# Side-chain changes in a minibinder for a CRM domain-containing protein

The target is a CRM domain-containing protein from Spirochaetota.

Target sequence: MNSSVRSFLKAQAHSLKPIVMVGKSGLEERVIAAMNEALGSHELVKVKFQAFKDEIRPLAEELAVKTKSELVSIIGFIATFYRESEEHLIHIPKDLLKKGE

Starting minibinder: SRRLRRAYRRYRRIFRRPPSFEQVVQLYNAFEAIHDVLMDMRKAAGGERGRRVEAWIEYLNEAENPREYLERLEEILAQ

In silico complex, binder last:
Amino acid sequence: MNSSVRSFLKAQAHSLKPIVMVGKSGLEERVIAAMNEALGSHELVKVKFQAFKDEIRPLAEELAVKTKSELVSIIGFIATFYRESEEHLIHIPKDLLKKGE
Amino acid sequence: SRRLRRAYRRYRRIFRRPPSFEQVVQLYNAFEAIHDVLMDMRKAAGGERGRRVEAWIEYLNEAENPREYLERLEEILAQ
């Protein structure tokens, strides 16, 4: 993912609220399943870490791998993820794709 | 701290300009810079001071729009 596309996705996510929570049980199967459902329905998903606040980046990177998604940003205790779905809900401007190339 | 005030001034300057795609991107990058500073401050402080910085991070994350975020950040800086 090029930096222009990443910045676009970050901006699109700014007003979103987290709908997936990671608690003391970590990246349990329930969290992975909720993530996969949310990514399929919204393509951009914010995750709030309620625990592991010193380990957010490595856990977010693991979550991205497990859900086959892209880690877009980490702001405080909230990580943002992107995964294109068959619905194609997020429309990335073509000029941003061209700049990255 | 000096890093936090620098990040704040950058955010305030960007916020005051008319919105455009470039402005929205710059606004988001300023959010990221502010939170990078706050996360560093939290780790460095530890203890009571660290818990206070953690509360600031959560307070800022609860803001619903860039105007509310700016107001909350100014409140934190006044402390």

All structures and outcomes here are computed predictions, and none has been measured in the lab.

## Round 1: Asn61Arg + Asn65Asp

With Asn61Arg + Asn65Asp, predicted binding weakens, so the starting design stays the baseline. Binder Asn61, in helix 3, hydrogen-bonds to the backbone of target Phe77 and rests against Ile78, while loop residue Asn65 only grazes target His14. The variant cannot be placed reliably. Arginine may be too long to keep that hydrogen bond, though either change could be responsible.

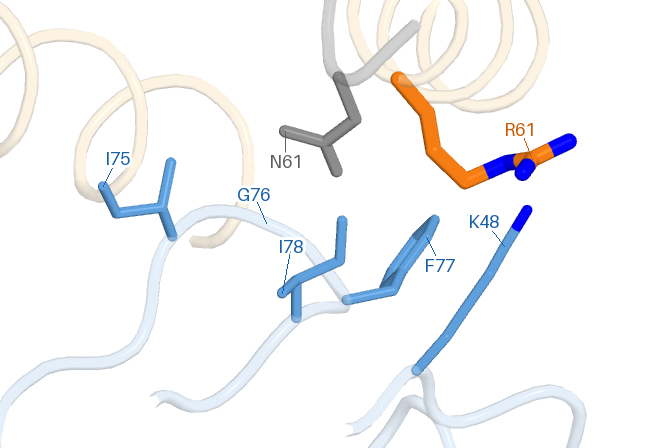
Asn61Arg overlaid on the baseline pose near target Phe77 and Ile78, with the old side chain gray, the new one orange and target residues blue. In every panel, a dashed line is a polar contact in that particular model; the text follows the consensus of the predictions, so the two can differ.

## Round 2: Glu32Trp + Arg42His

The Glu32Trp + Arg42His variant's predicted affinity decreases. Both original residues form salt bridges from binder helix 2: Glu32 with target Lys10, and Arg42 with target Asp54. No clear binding arrangement emerges, but neutral tryptophan and mostly neutral histidine would be poor substitutes in those charge pairs.

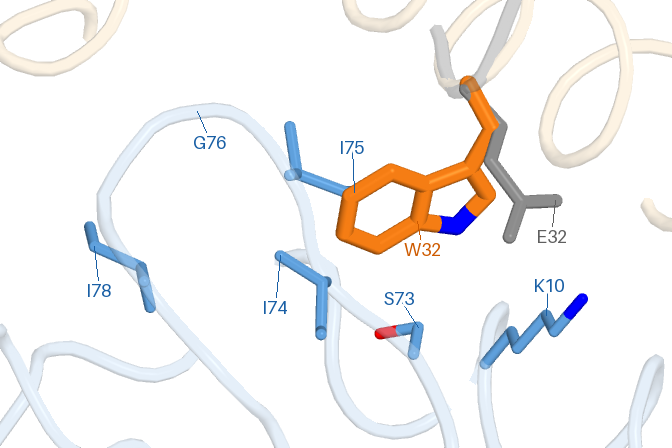
Glu32Trp overlaid on the baseline pose near target Lys10 and Ile75.

## Round 3: Glu58Lys

For Glu58Lys, the model expects binding to fall. Binder Glu58, in helix 3, pairs with target Lys53 and leans on Phe77. The new contacts are uncertain, but reversing the charge probably turns attraction to Lys53 into repulsion.

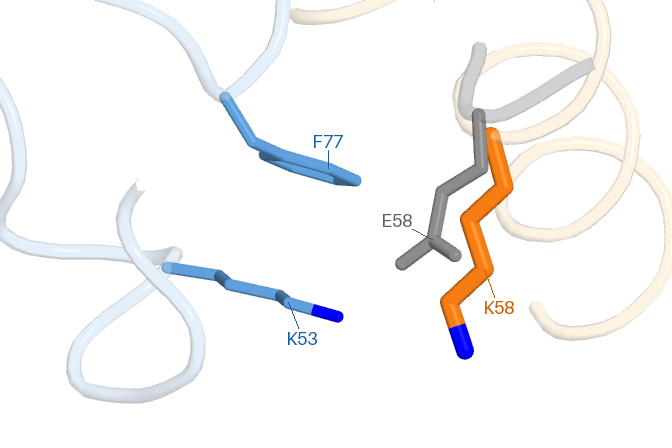
Glu58Lys overlaid on the baseline pose beside target Lys53 and Phe77.

## Round 4: His35Phe + Asn61Asp

His35Phe + Asn61Asp is predicted to make the binder more potent, and both changes enter the baseline. In helix 2, Phe35 covers target Ile75 and Gly76 as histidine did, while Asp61 retains asparagine's contacts. Elsewhere, binder Phe21 loses target Leu96, and binder Met39 loses target Gly76. Phenylalanine may suit the nonpolar patch better, but the contacts show no obvious gain, and neither change is tested alone.

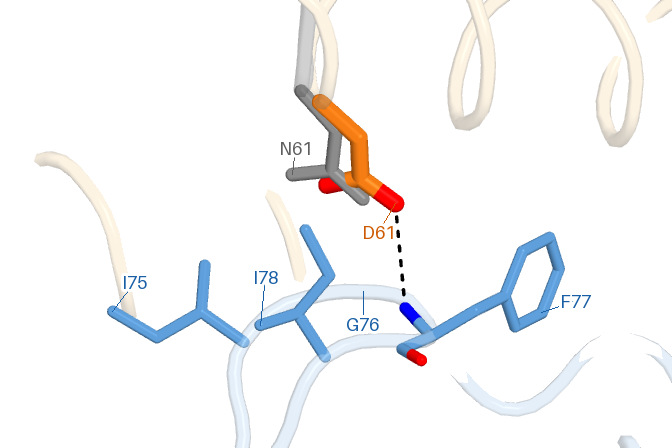
Asn61Asp beside target Phe77 and Ile78.

## Round 5: Asp61Ser + Pro66Leu

With Asp61Ser + Pro66Leu, modelled binding weakens. The variant has no dependable placement. Serine may be too short to reach the target Phe77 backbone as Asp61 does. Replacing Pro66, which touches target His14 from binder helix 4, could also loosen the local backbone.

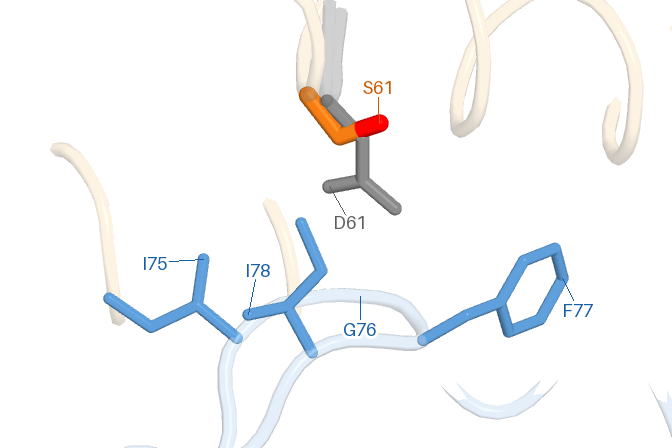
Asp61Ser beside target Phe77 and Ile78.

## Round 6: Asp61His

The Asp61His variant's computed affinity increases sharply, making it the new baseline. Histidine keeps the hydrogen bond to the target Phe77 backbone and the contact with Ile78, and now packs against Phe77 too. Binder Met39 regains target Gly76, while binder Pro66 leaves target His14. The likely advantage is a compact ring that can hydrogen-bond and pack at once.

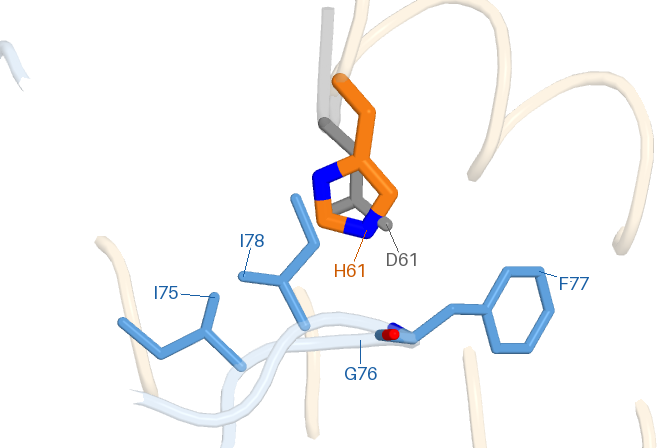
Asp61His against the target stretch from Ile75 to Ile78.

## Round 7: Glu58Asp

For Glu58Asp, the model expects binding to fall. In the current baseline, binder Glu58 bridges to target Lys48 and Lys53. Aspartate still touches target Phe77 but loses both salt bridges. It has the same charge on a side chain one carbon shorter, so reach appears to matter here.

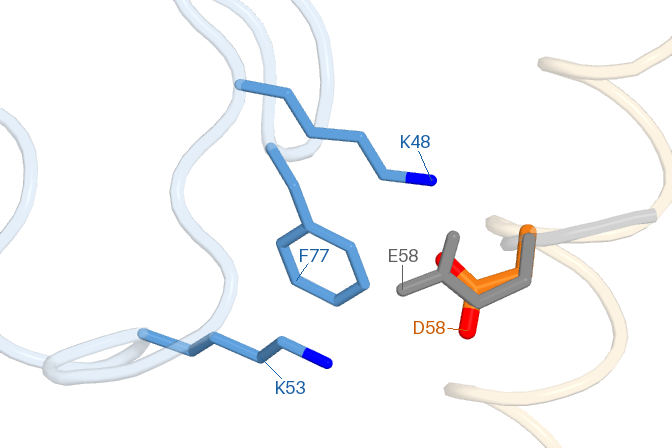
Glu58Asp with target Lys48, Lys53 and Phe77.

## Round 8: Glu32Leu + His61Phe

Glu32Leu + His61Phe is predicted to leave the binder far less potent than the baseline. How the variant sits is unclear, but each change removes a polar group. Leucine cannot form the salt bridge to target Lys10, and phenylalanine's ring cannot hydrogen-bond to the target Phe77 backbone.

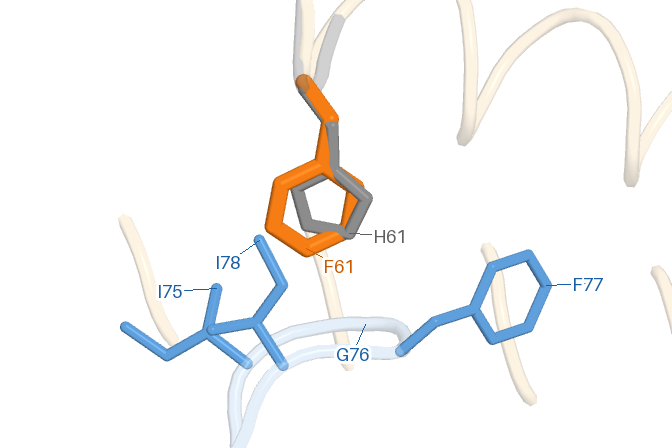
His61Phe overlaid on the baseline pose near target Phe77 and Ile78.

## Round 9: Met39Tyr + Arg42Glu

With Met39Tyr + Arg42Glu, predicted binding weakens greatly. In binder helix 2, Met39 lies against target Gly76 and Phe77, while Arg42 touches Phe77 and pairs with target Asp54. The model finds no convincing complex. Tyrosine might crowd a spot that suits flexible methionine, and glutamate might repel Asp54.

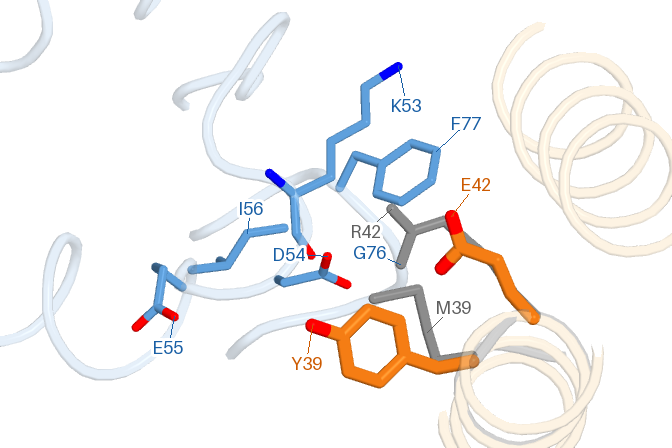
Met39Tyr + Arg42Glu overlaid on the baseline pose near target Asp54, Gly76 and Phe77.

## Round 10: Glu32Phe + Glu58Gln

The Glu32Phe + Glu58Gln variant's predicted affinity decreases steeply. Its contacts cannot be assigned with confidence. Both changes remove a negative charge, which would presumably deprive target Lys10, Lys48 and Lys53 of their salt bridges to these positions.

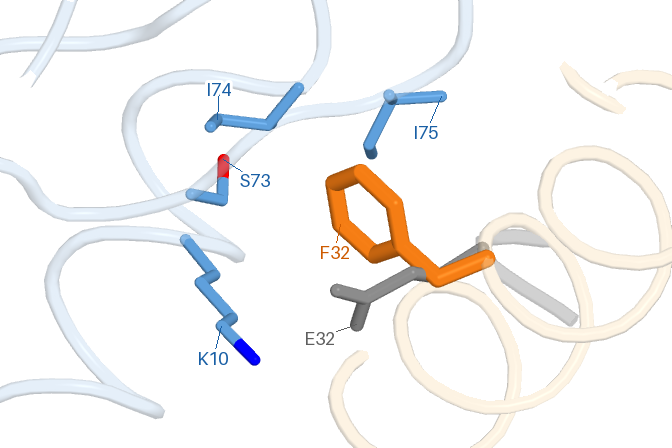
Glu32Phe overlaid on the baseline pose near target Lys10 and Ile75.

## Round 11: Glu32Arg + Glu64Thr

For Glu32Arg + Glu64Thr, the model expects binding to fall substantially. Binder Glu32 pairs with target Lys10, and Glu64, in a binder loop, pairs with target Lys17. The new arrangement is uncertain, but arginine could repel Lys10, and threonine offers Lys17 no opposite charge.

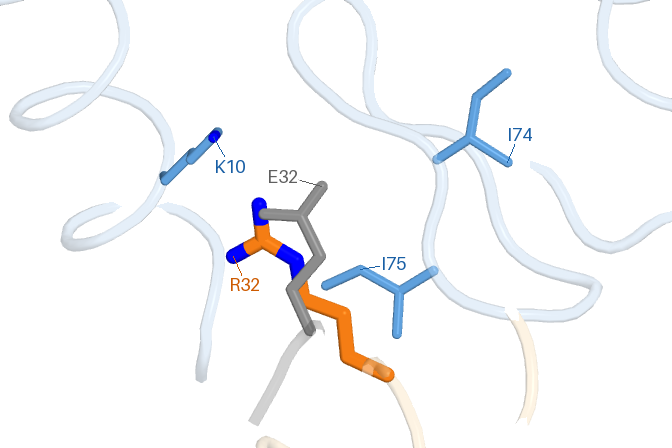
Glu32Arg beside target Lys10, Ile74 and Ile75.

## Round 12: His61Tyr

His61Tyr is expected to render the binder much less potent. Tyrosine touches target Ile75 and Ile78, but hydrogen-bonds to Lys46 instead of the Phe77 backbone. The effects spread: binder Tyr28 loses target Lys10, Ile75 and its hydrogen bond to Ser73. Tyr28 gains target Ala11, and binder Arg42 gains a hydrogen bond to the target Lys53 backbone, apparently without compensating. The longer side chain seems to shift the wider interface.

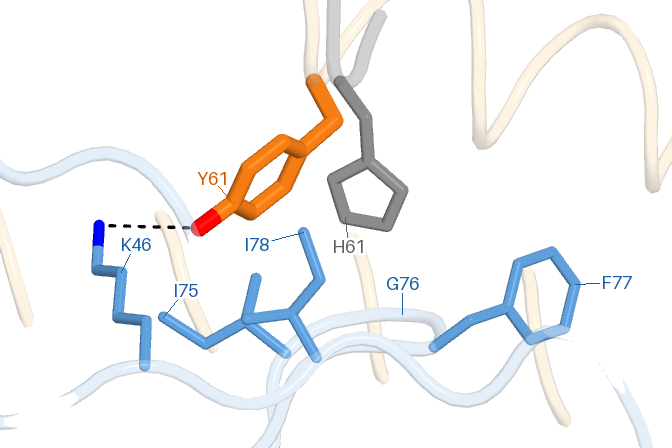
His61Tyr with target Lys46, Ile75, Phe77 and Ile78.

## Round 13: Phe21Leu + Glu32Trp

With Phe21Leu + Glu32Trp, computed binding weakens markedly. Binder Phe21, in helix 2, meets target Phe8, and leucine may cover that ring less well. Tryptophan again removes the charge facing target Lys10. With no trustworthy structure for the complex, both explanations are tentative.

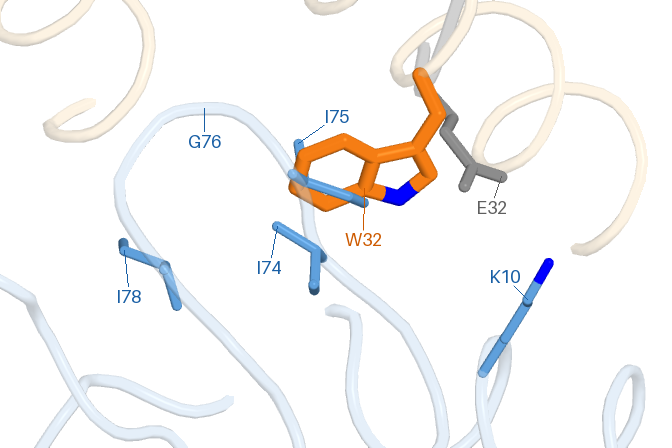
Glu32Trp overlaid on the baseline pose beside target Lys10, Ile74 and Ile75.

## Round 14: Phe21Val + Val25Tyr

The Phe21Val + Val25Tyr variant's modelled affinity decreases greatly. Its position on the target is unresolved. Valine may be too small to reach target Phe8, while tyrosine may be too bulky at binder position 25, where valine just brushes target Ser7.

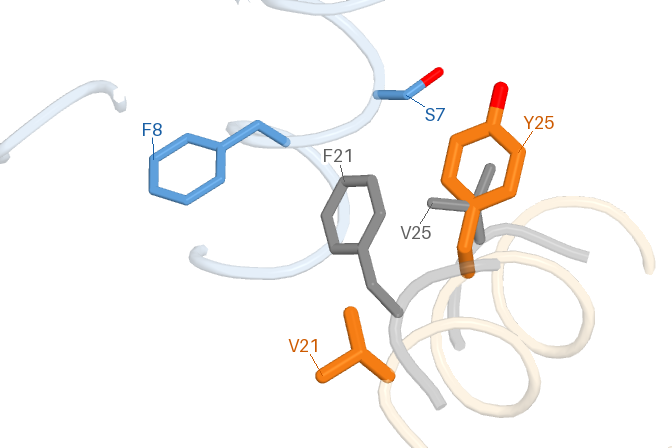
Phe21Val + Val25Tyr overlaid on the baseline pose near target Ser7 and Phe8.

## Round 15: Phe35Val + Ile57Met

For Phe35Val + Ile57Met, the model expects binding to fall sharply. Val35 keeps target Ile75 but loses Gly76, while Met57, in helix 3, touches target Phe77 as isoleucine did. Binder Glu58 loses target Lys53 and Phe77, and binder His61 loses its hydrogen bond, although the backbone of binder Glu64 gains one to target Ser15. Altered nonpolar packing may be pulling nearby polar groups out of alignment.

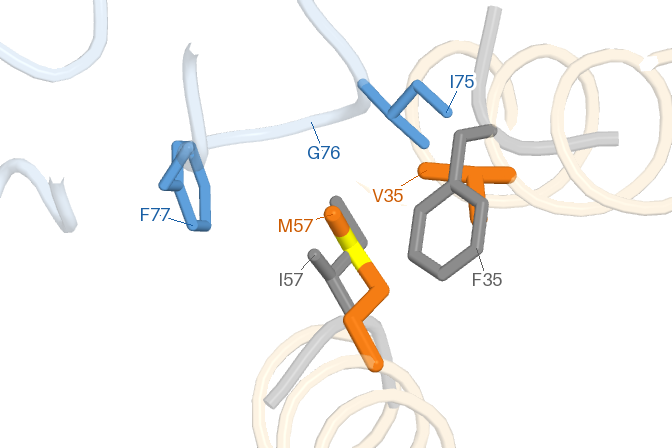
Phe35Val + Ile57Met against target Ile75, Gly76 and Phe77.

## Round 16: Met39Arg + Glu54Gln

Met39Arg + Glu54Gln is predicted to make the binder far less potent. Binder Glu54, in helix 3, pairs with target Lys53 and, like Met39, touches target Phe77. No reliable fit emerges, but glutamine would give up the salt bridge, and arginine could put a charge against a nonpolar surface.

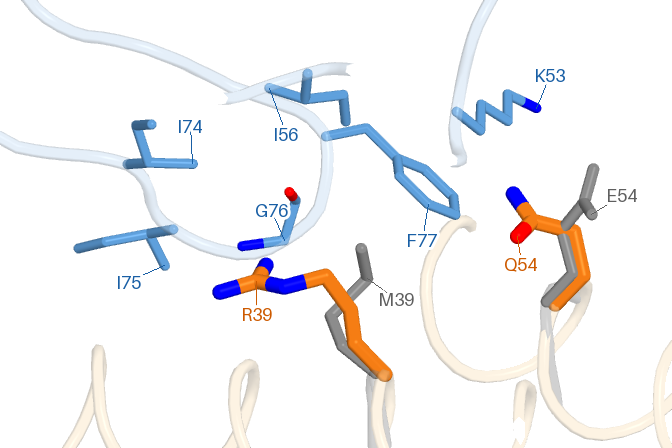
Met39Arg + Glu54Gln overlaid on the baseline pose near target Lys53, Gly76 and Phe77.

## Round 17: Val25Ile + Phe31Lys

With Val25Ile + Phe31Lys, predicted binding improves greatly, and both helix 2 changes join the baseline. Ile25 settles against target Ser7, which valine scarcely reached. Phe31 touched target Ile75, whereas Lys31 makes no lasting contact. Binder Phe21, Val24 and Tyr28 gain packing with target Ala11, His14 and Ser73, respectively. The helix may seat more closely, though neither change can be credited alone.

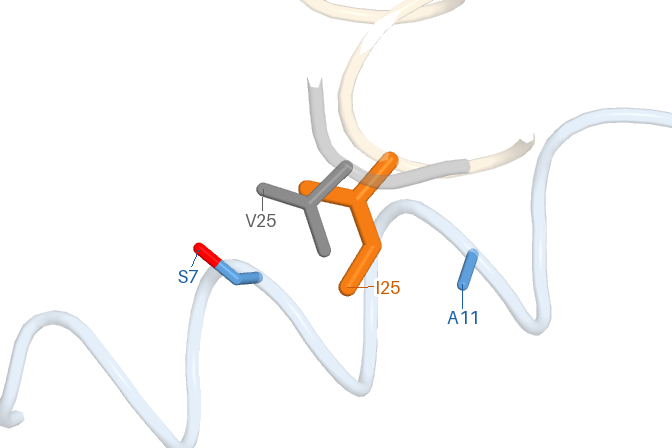
Val25Ile beside target Ser7 and Ala11.

## What this target wants from a binder

The best design carries Val25Ile + Phe31Lys + His35Phe + Asn61His. It is predicted to bind far better than the start, with a confidently modelled interface.

Final sequence: SRRLRRAYRRYRRIFRRPPSFEQVIQLYNAKEAIFDVLMDMRKAAGGERGRRVEAWIEYLHEAENPREYLERLEEILAQ

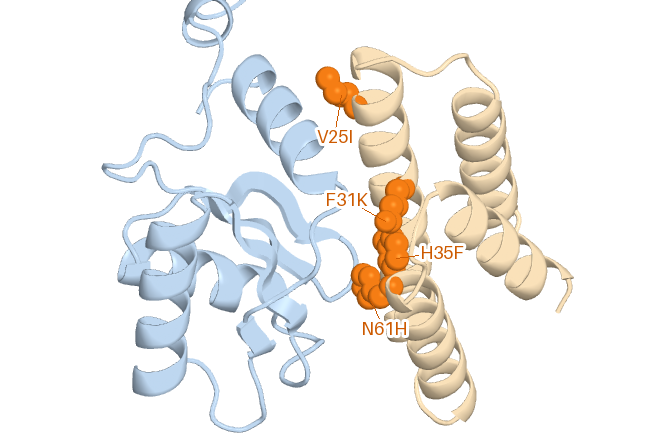
The final complex, with the target pale blue, the binder pale orange and side chains that differ from the start as orange spheres.

The predictions favor nonpolar cover for target Ile75, Gly76 and Phe77, supplied by binder Phe35, Met39 and Ile57. Beside them, position 61 does best with histidine, which packs while hydrogen-bonding to the target backbone. This is the only improvement traced to a single change. Along helix 2, binder Phe21, Val24, Ile25 and Tyr28 cover the target helix from Ser7 to His14, with Tyr28 also hydrogen-bonding to target Ser73. Position 31 need not be aromatic.

The predictions also favor matching charges: binder Glu32 with target Lys10, Glu54 with Lys53, Glu58 with Lys48 and Lys53, Glu64 with Lys17, and Arg42 with Asp54. The evidence is clearest at position 58, which appears to need both glutamate's charge and its length.

They argue against shortening or reversing that side chain, and against tyrosine at 61. Replacing the other charged partners or shrinking Phe21 or Phe35 also looks unfavorable, though that evidence comes only from paired changes.